**Biochemist:** The target is a DUF2750 domain-containing protein from Pseudomonadota.

Target sequence: MSNSLSPKEINDVLALDADDRYDYLVAQVVQQKKIWSLHSERGWVMVSTDQEECLPIWPDEAFATPWITEDWSDCKPVAIKLEDWIKRWLPGMQGDGIAIAVFPGNGEDGMVVDPEELRASLVEAMTAG

Starting nanobody, numbered sequentially along the chain: EVQLQASGGGLVQAGGSLRLSCAASGSFVSILIAAWYRQSPGKERELVAKSRYGIITYADSVKGRFTISNDAAKNTVDLQMNSLKPEDTAVYYCNAVVQLEYSFGDFRISVWGQGTQVTVSS

Structure prediction before any mutation:
């Protein structure tokens, strides 16, 4: 598999705290036009944090892949196009009350936001460029 | 929201039996994976028994003594523990992966129950 991120770059990004990983994800998603999560024929993976059911997302396949272990071994990283994310995913998840866990890393939770909050961040980043 | 409640722990003499029960509640379609783990003070949490898509595995230390079973009608996952030893003393935790069905799509989530203490005296 071709990976545009070097091991050093991956380690540097994983060392960021949750706020910085959030900002990194927003920038990468706007640039790459893709968001990554985990999927199998049985559906998408969710995580539970403090009574919230969350969809985890990552800015690159390389960051999602380590989460495919044990109970999730039947899953694969799947890219969602940014256009589809904004037009269909965010409104759909908002309607179902699904929160988003942004860039979990190294066994740590990412920031948990609602879909409207992430939409605002993405739109702001898109219009600034 | 899906929740798991573990119960059935207690104090028992060596050679005795206990039955732990893990009750799942909330909106979900089915339990896909069910497991019991245990943790003794100062040790890592370890797998005791798991039913993963119908395939059952046990830790070597409990084979032949413990039995995991799933009751879909009651949404419970039970652990029957026989021939208990002092080494089985631990906090026992249930974990389940359940199938969710939202209007937007199909999802799976892993949920943990609160621990239940099992103490086996000699």
């Amino acid at each position: 598999m071709s990976n545009s991120l070097s091991p050093k770059e991956i380690n540097d990004v994983l060392a960021l705290d949750a706020d910085d990983r959030y900002d990194y994800l927003v920038a990468q998603v706007v640039q790459q036009k893709k968001i990554w999560s985990l999927h199998s024929e049985r559906g998408w993976v969710m995580v539970s944090t403090d009574q919230e059911e969350c969809l985890p997302i990552w800015p690159d396949e390389a960051f999602a892949t380590p989460w495919i272990t044990e109970d999730w071994s039947d899953c694969k990283p799947v890219a969602i196009k940014l256009e589809d994310w904004i037009k269909r995913w965010l409104p759909g998840m908002q309607g179902d009350g699904i929160a988003i866990a942004v860039f979990p890393g190294n066994g740590e939770d990412g920031m948990v936001v609602d879909p409207e909050e992430l939409r605002a961040s993405l739109v702001e980043a898109m219009t600034a460029g | 929201e899906v929740q798991l409640q573990a119960s059935g722990g207690g104090l028992v003499q060596a050679g005795g039996s206990l039955r732990l029960s893990c009750a799942a509640s909330g909106s979900f379609v089915s339990i896909l994976i069910a497991a019991w783990y245990r943790q003794s003070p100062g040790k890592e949490r370890e797998l005791v028994a798991k039913s993963r898509y119908g395939i059952i595995t046990y830790a070597d230390s409990v084979k032949g003594r413990f039995t995991i079973s799933n009751d879909a009608a009651k949404n419970t996952v039970d652990l029957q523990m026989n021939s208990l030893k002092p080494e089985d003393t631990a906090v026992y935790y249930c974990n389940a992966v359940v199938q969710l069905e939202y209007s937007f799509g199909d999802f799976r989530i892993s949920v943990w129950g609160q621990g239940t203490q099992v103490t086996v005296s000699s």

**Structural biologist:** Every structure and binding outcome here is a computed prediction, with no assay behind it.

**Biochemist:** What do R108M and I109A do in the binder's CDR3?

**Structural biologist:** R108 hydrogen-bonds to target S40 and forms a salt bridge with D74, while I109 lies against target M46, V47, S48 and E53. Predicted binding is improved, making this candidate the baseline. M108 gives up those polar links but keeps its packing against target R42 and W72 and its backbone bonds to W44 and M46. A109 only grazes the target. Either change could be responsible.

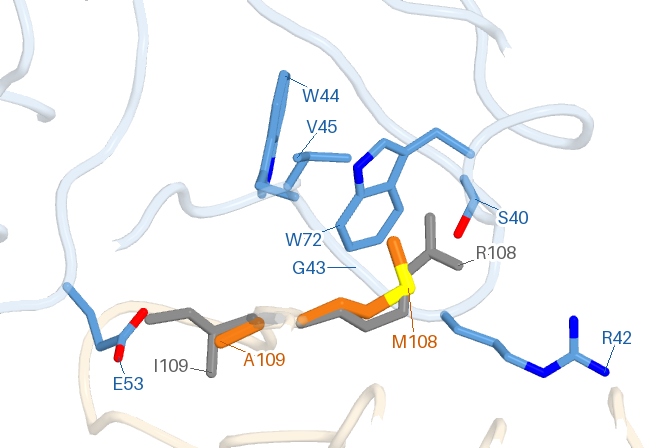
R108M and I109A near target S40, R42, E53 and W72, with old side chains gray, new ones orange and target residues blue. Only one of the repeated predictions is pictured each time, with dashes for its possible hydrogen bonds; the description keeps to bonds found in a majority of the models.

**Biochemist:** How about F104L with M108F?

**Structural biologist:** F104 rests on the target's helical R88, W89, G92 and M93, and M108 on R42 and W72. The pair is expected to hurt, so the baseline stays. L104 covers the same patch, while F108 leaves target W72 and gains neighbours including V45 and C75. Losing W72 may be the cost.

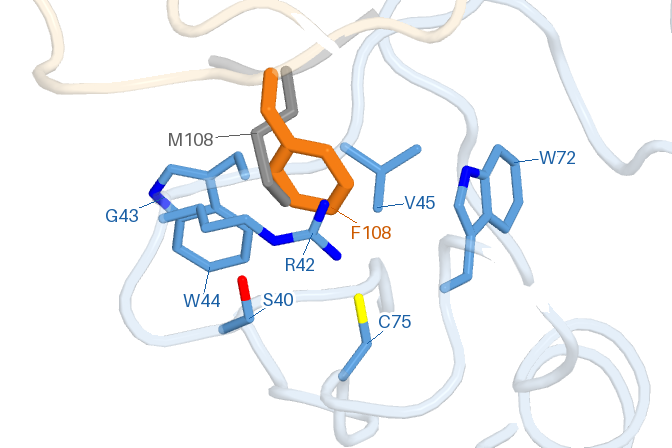
M108F beside target R42, V45, W72 and C75.

**Biochemist:** And Y102R, S103N and F107E together?

**Structural biologist:** Y102 touches target M46, D96 and I98, the S103 backbone bonds to target D96, and F107 sits on target W44, M46 and I98. This candidate is far less likely to bind, by the model. It has no reliable placement, though putting charges on a largely hydrophobic surface is a plausible cause.

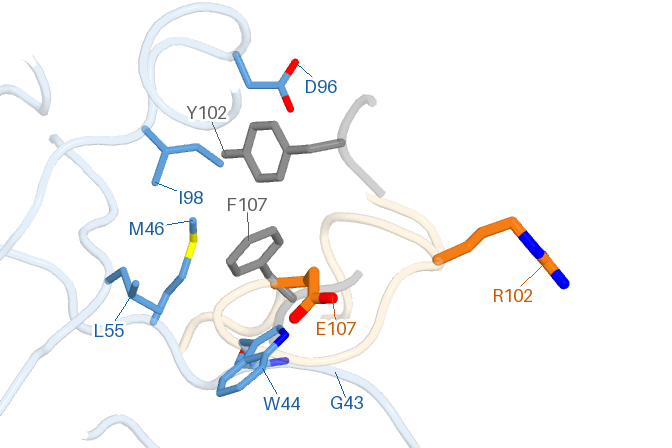
F107E and Y102R laid onto the earlier design's pose, near target W44, M46, D96 and I98.

**Biochemist:** What does Q99L do?

**Structural biologist:** Q99, in CDR3, hydrogen-bonds to the backbone of target R42. Predicted binding is essentially unchanged, and glutamine stays. Leucine only brushes R42, which suggests the bond is dispensable.

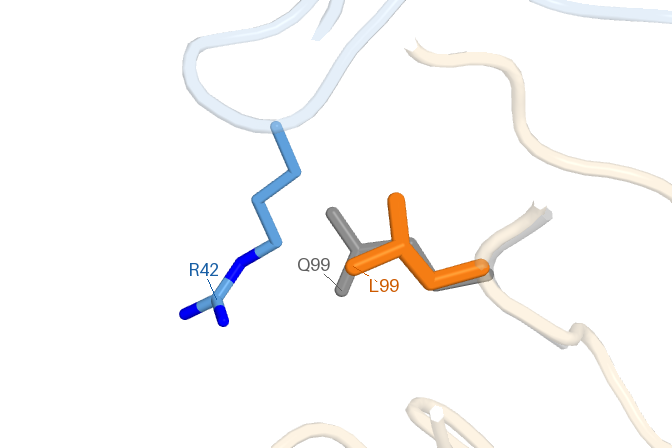
Q99L beside target R42.

**Biochemist:** What about F104L alone?

**Structural biologist:** Besides covering the helical patch, F104 makes a backbone hydrogen bond to target D96. The candidate is predicted to bind more tightly and becomes the baseline. L104 keeps the packing and loses that bond, while binder S103 gains one to D96. Leucine may let the loop settle better, and M108F now looks like the earlier liability.

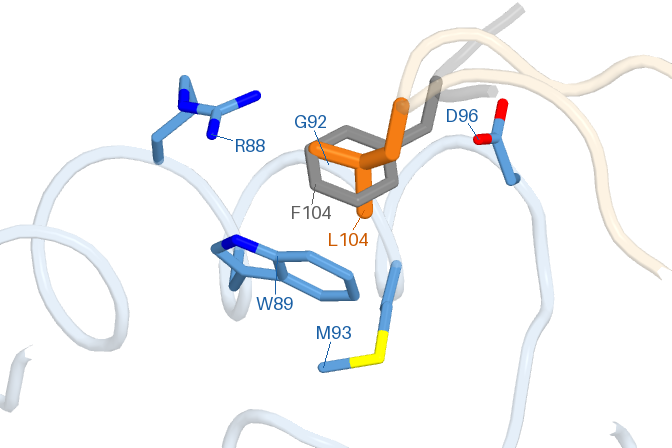
F104L against target R88, W89, G92, M93 and D96.

**Biochemist:** How do Q99E and S103H fare?

**Structural biologist:** Q99 bonds to the backbone of target R42, and S103 to target D96. Predicted binding is greatly reduced. Yet E99 forms a salt bridge with R42, and H103 still bonds to D96. Binder Y53 loses a hydrogen bond to target D74, but it also does so with Q99L, so the contacts don't explain the drop.

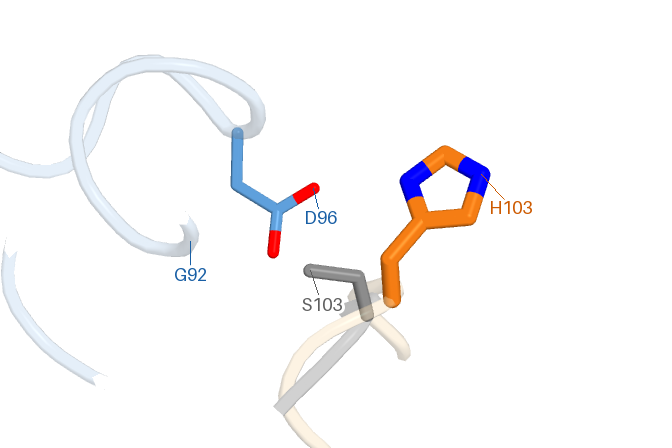
S103H beside target G92 and D96.

**Biochemist:** And M108Y?

**Structural biologist:** M108 nestles among target R42, G43, V45 and W72. Tyrosine is expected to hurt badly. It keeps the backbone pairing and bonds to target S40 but, like phenylalanine, loses W72. The salt bridge from binder R52 to target D74 also goes. A rigid ring probably fits this site poorly.

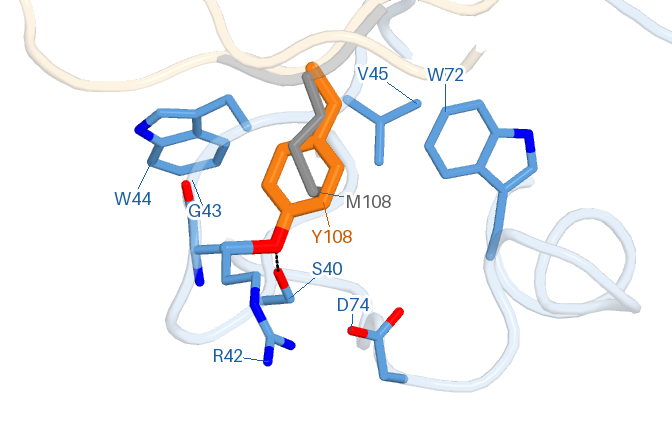
M108Y among target S40, R42, G43 and W72.

**Biochemist:** What happens with L32W and F107I?

**Structural biologist:** L32, in CDR1, touches target R42, and F107 contacts target W44, M46 and I98. The candidate is predicted to bind much more weakly. W32 still meets R42, but I107 no longer reaches I98, and binder Y102 and L104 each lose some packing. A loosened hydrophobic cluster could explain it, though the tryptophan may contribute.

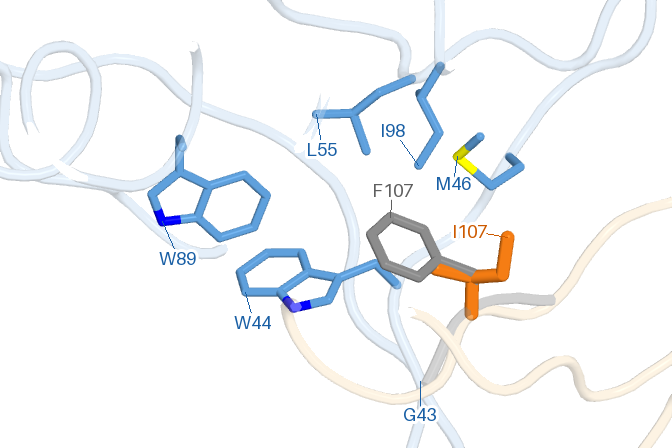
F107I near target W44, M46 and I98.

**Biochemist:** What about I33L, L100F and F107S?

**Structural biologist:** I33, in CDR1, leans on target D71. In CDR3, L100 skims target M46 and F107 covers its hydrophobic patch. By the model, binding is far less likely, and no dependable pose emerges. Serine may be too small and polar to replace the ring, but the changes can't be separated.

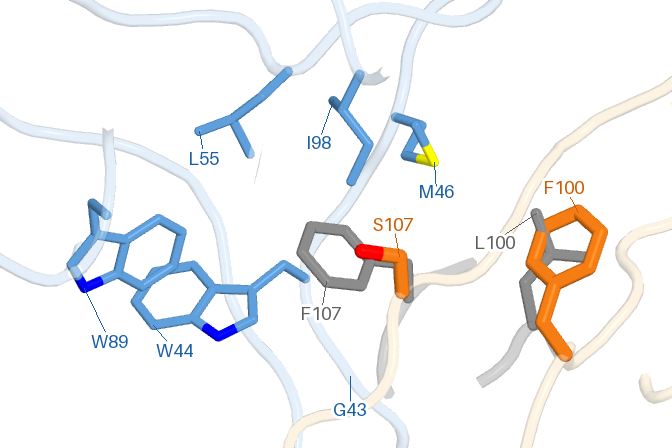
F107S and L100F laid onto the earlier design's pose, near target W44, M46 and I98.

**Biochemist:** And V97A with A109P, both in CDR3?

**Structural biologist:** V97 rests against target D71 and W72, while A109 lightly touches target M46 and E53. Predicted binding is sharply reduced, with the complex too uncertain to read. Alanine might leave a gap, or proline might distort the backbone pairing next door.

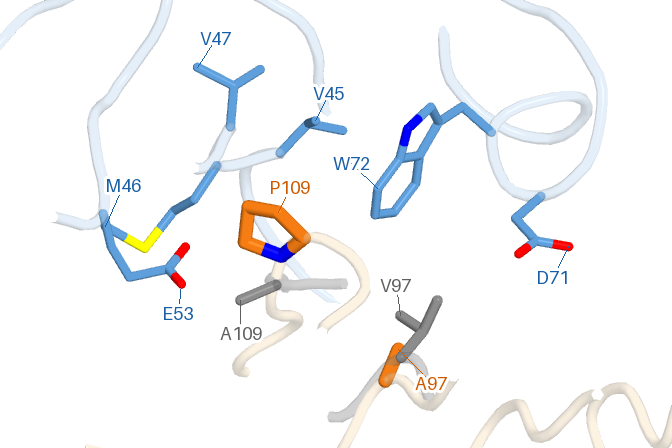
V97A and A109P laid onto the earlier design's pose, near target M46, E53, D71 and W72.

**Biochemist:** What comes of L32V and L100P?

**Structural biologist:** L32 contacts target R42, and L100 just reaches target M46. Together the changes are expected to hurt severely. There is no trustworthy pose to inspect. Proline could bend CDR3 out of shape, or the shorter valine could lose R42.

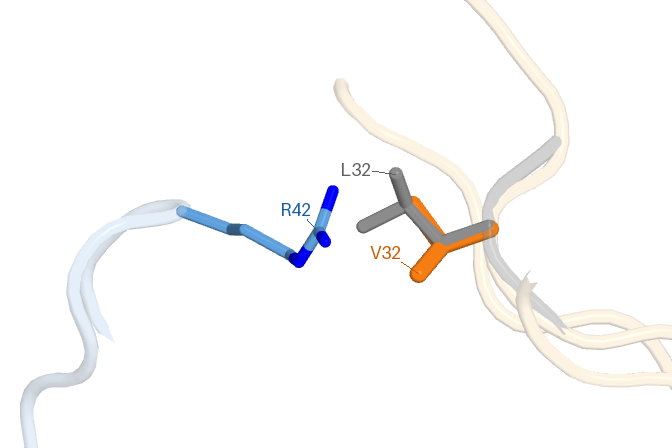
L32V laid onto the earlier design's pose, beside target R42.

**Biochemist:** How about Q99T, L104F and M108I?

**Structural biologist:** Q99 bonds to target R42, L104 covers the helical patch, and M108 touches target R42, G43, V45 and W72. This candidate is predicted to bind more weakly. T99 makes no lasting contact, and I108 keeps most of methionine's. F104 regains its backbone bond to target D96 while binder S103 loses its extra one. Undoing the favorable leucine likely accounts for some of the loss.

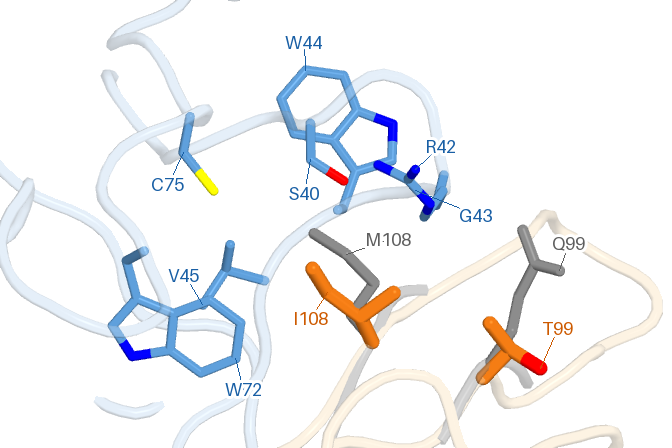
M108I and Q99T near target R42, V45 and W72.

**Biochemist:** And M108I with A109I?

**Structural biologist:** M108 sits by target R42 and W72, and A109 hardly reaches target M46 and E53. Predicted binding is about the same, so the baseline holds. I108 retains W72, and I109 spreads over target M46, V47, S48 and E53. The added packing seems to buy little, unless the changes offset each other.

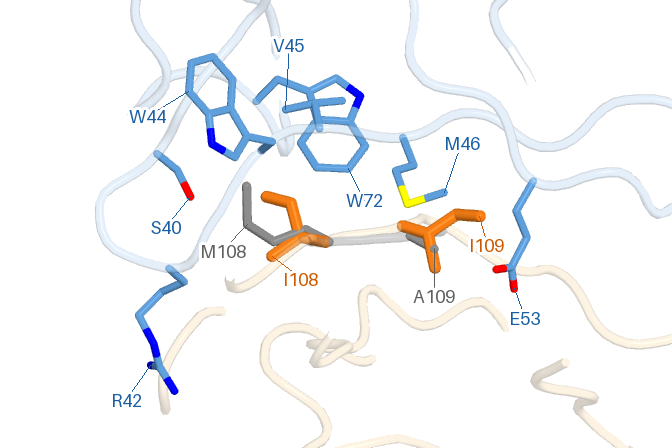
M108I and A109I near target R42, M46, E53 and W72.

**Biochemist:** What do I56P, Y102F and D106L do?

**Structural biologist:** I56, in CDR2, has no persistent target contact. Y102 lies on target M46, D96 and I98, and D106 pairs backbone to backbone with target W44. The candidate is more likely to bind, by the model, and is the new baseline. All three positions keep their contact patterns, while binder F107 gains target W89. Shedding a negative charge may suit this acidic target, but no single change can be credited.

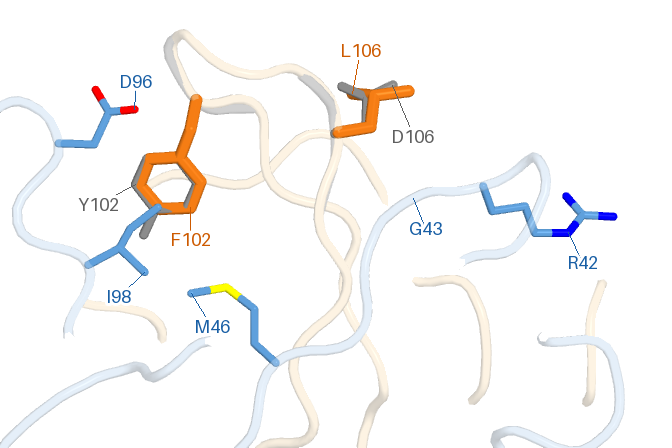
Y102F and D106L near target R42, G43, M46, D96 and I98.

**Biochemist:** What if F102Y restores the tyrosine?

**Structural biologist:** F102 touches target M46, D96 and I98. Predicted binding is effectively unchanged, and phenylalanine stays. Tyrosine meets the same residues, so the preceding gain probably comes from I56P, D106L or both.

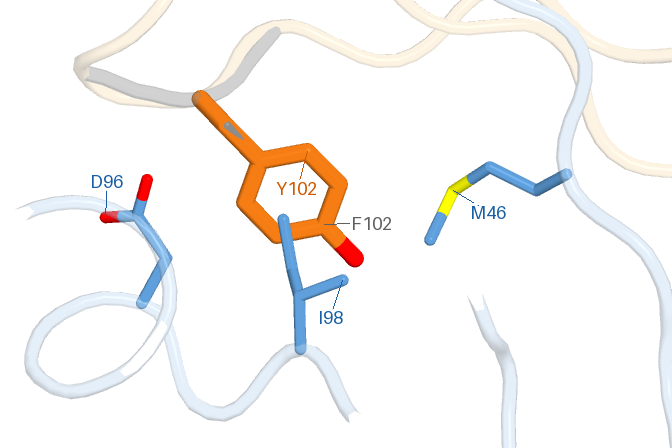
F102Y against target M46, D96 and I98.

**Biochemist:** And F102H?

**Structural biologist:** F102 starts from those same contacts. The change is expected neither to help nor to hurt appreciably, and isn't kept. Histidine holds target D96 and I98 but loses M46, suggesting that the site accepts various rings.

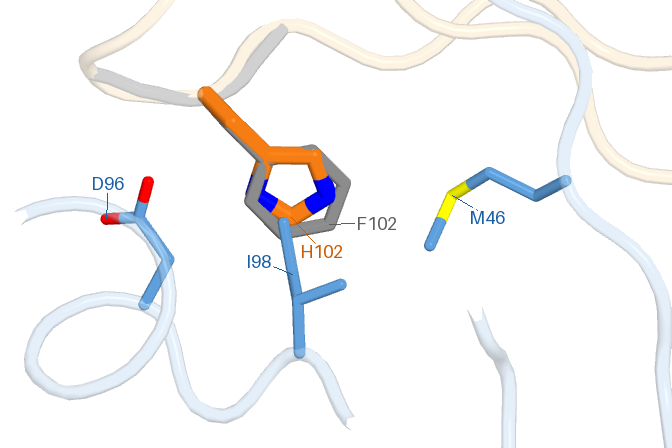
F102H near target M46, D96 and I98.

**Biochemist:** What about F102Y, M108R and A109Y?

**Structural biologist:** F102 lies on target M46, D96 and I98, M108 on target R42, G43 and W72, and A109 grazes target M46 and E53. Predicted binding is reduced. Y102 keeps its contacts, R108 recovers its links to target S40 and D74, and Y109 presses against M46 and E53. Since F102Y alone is neutral, the cost probably lies in partly burying arginine's charge or accommodating Y109.

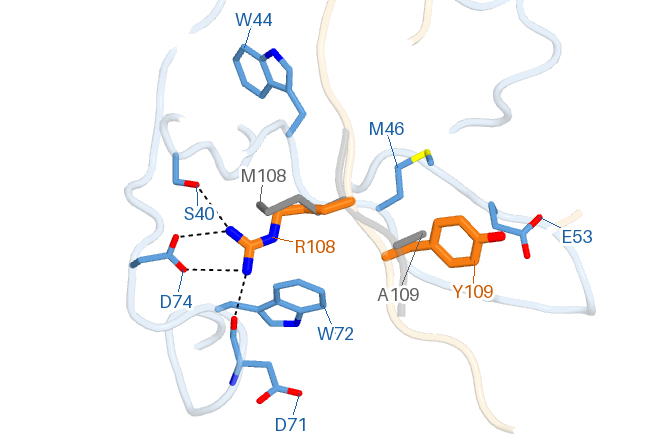
M108R and A109Y near target S40, M46, E53 and D74.

**Biochemist:** Which design comes out best overall?

**Structural biologist:** The baseline carrying I56P, Y102F, F104L, D106L, R108M and I109A. It is predicted to bind much more tightly than the start, with a confidently modelled interface.

Its sequence: EVQLQASGGGLVQAGGSLRLSCAASGSFVSILIAAWYRQSPGKERELVAKSRYGIPTYADSVKGRFTISNDAAKNTVDLQMNSLKPEDTAVYYCNAVVQLEFSLGLFMASVWGQGTQVTVSS

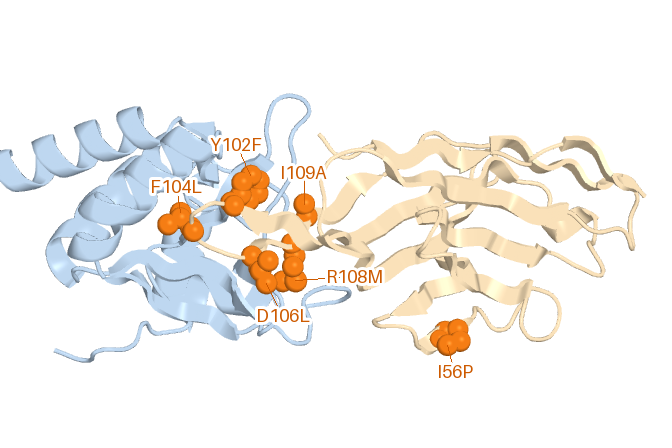
The whole final complex, with the target pale blue, the binder pale orange and side chains that differ from the start as orange spheres.

**Biochemist:** So what does this target want from a binder?

**Structural biologist:** The predictions favor a CDR3 whose backbone, at 106 and 108, pairs with target W44 and M46, flanked by nonpolar side chains. Leucine is preferred to phenylalanine at binder 104, against the target's helical patch. Methionine suits 108, beside target R42 and W72, and isoleucine appears tolerated. Phenylalanine is worth keeping at 107, over target W44, M46, W89 and I98, although its replacements all come with other changes. Binder 102 accepts phenylalanine, tyrosine or histidine, and alanine suffices at 109.

Around that core, the favored design bonds S103 to target D96 and sets the CDR2 residues K50, R52 and Y53 against the target's acidic loop from E70 to D74. The predictions argue against aromatic rings at binder 108. Less certainly, because the changes come in groups, they also disfavor charged or small residues at 107, proline at 100 or 109, and Q99E combined with S103H. An added salt bridge or extra packing does not by itself promise better predicted binding.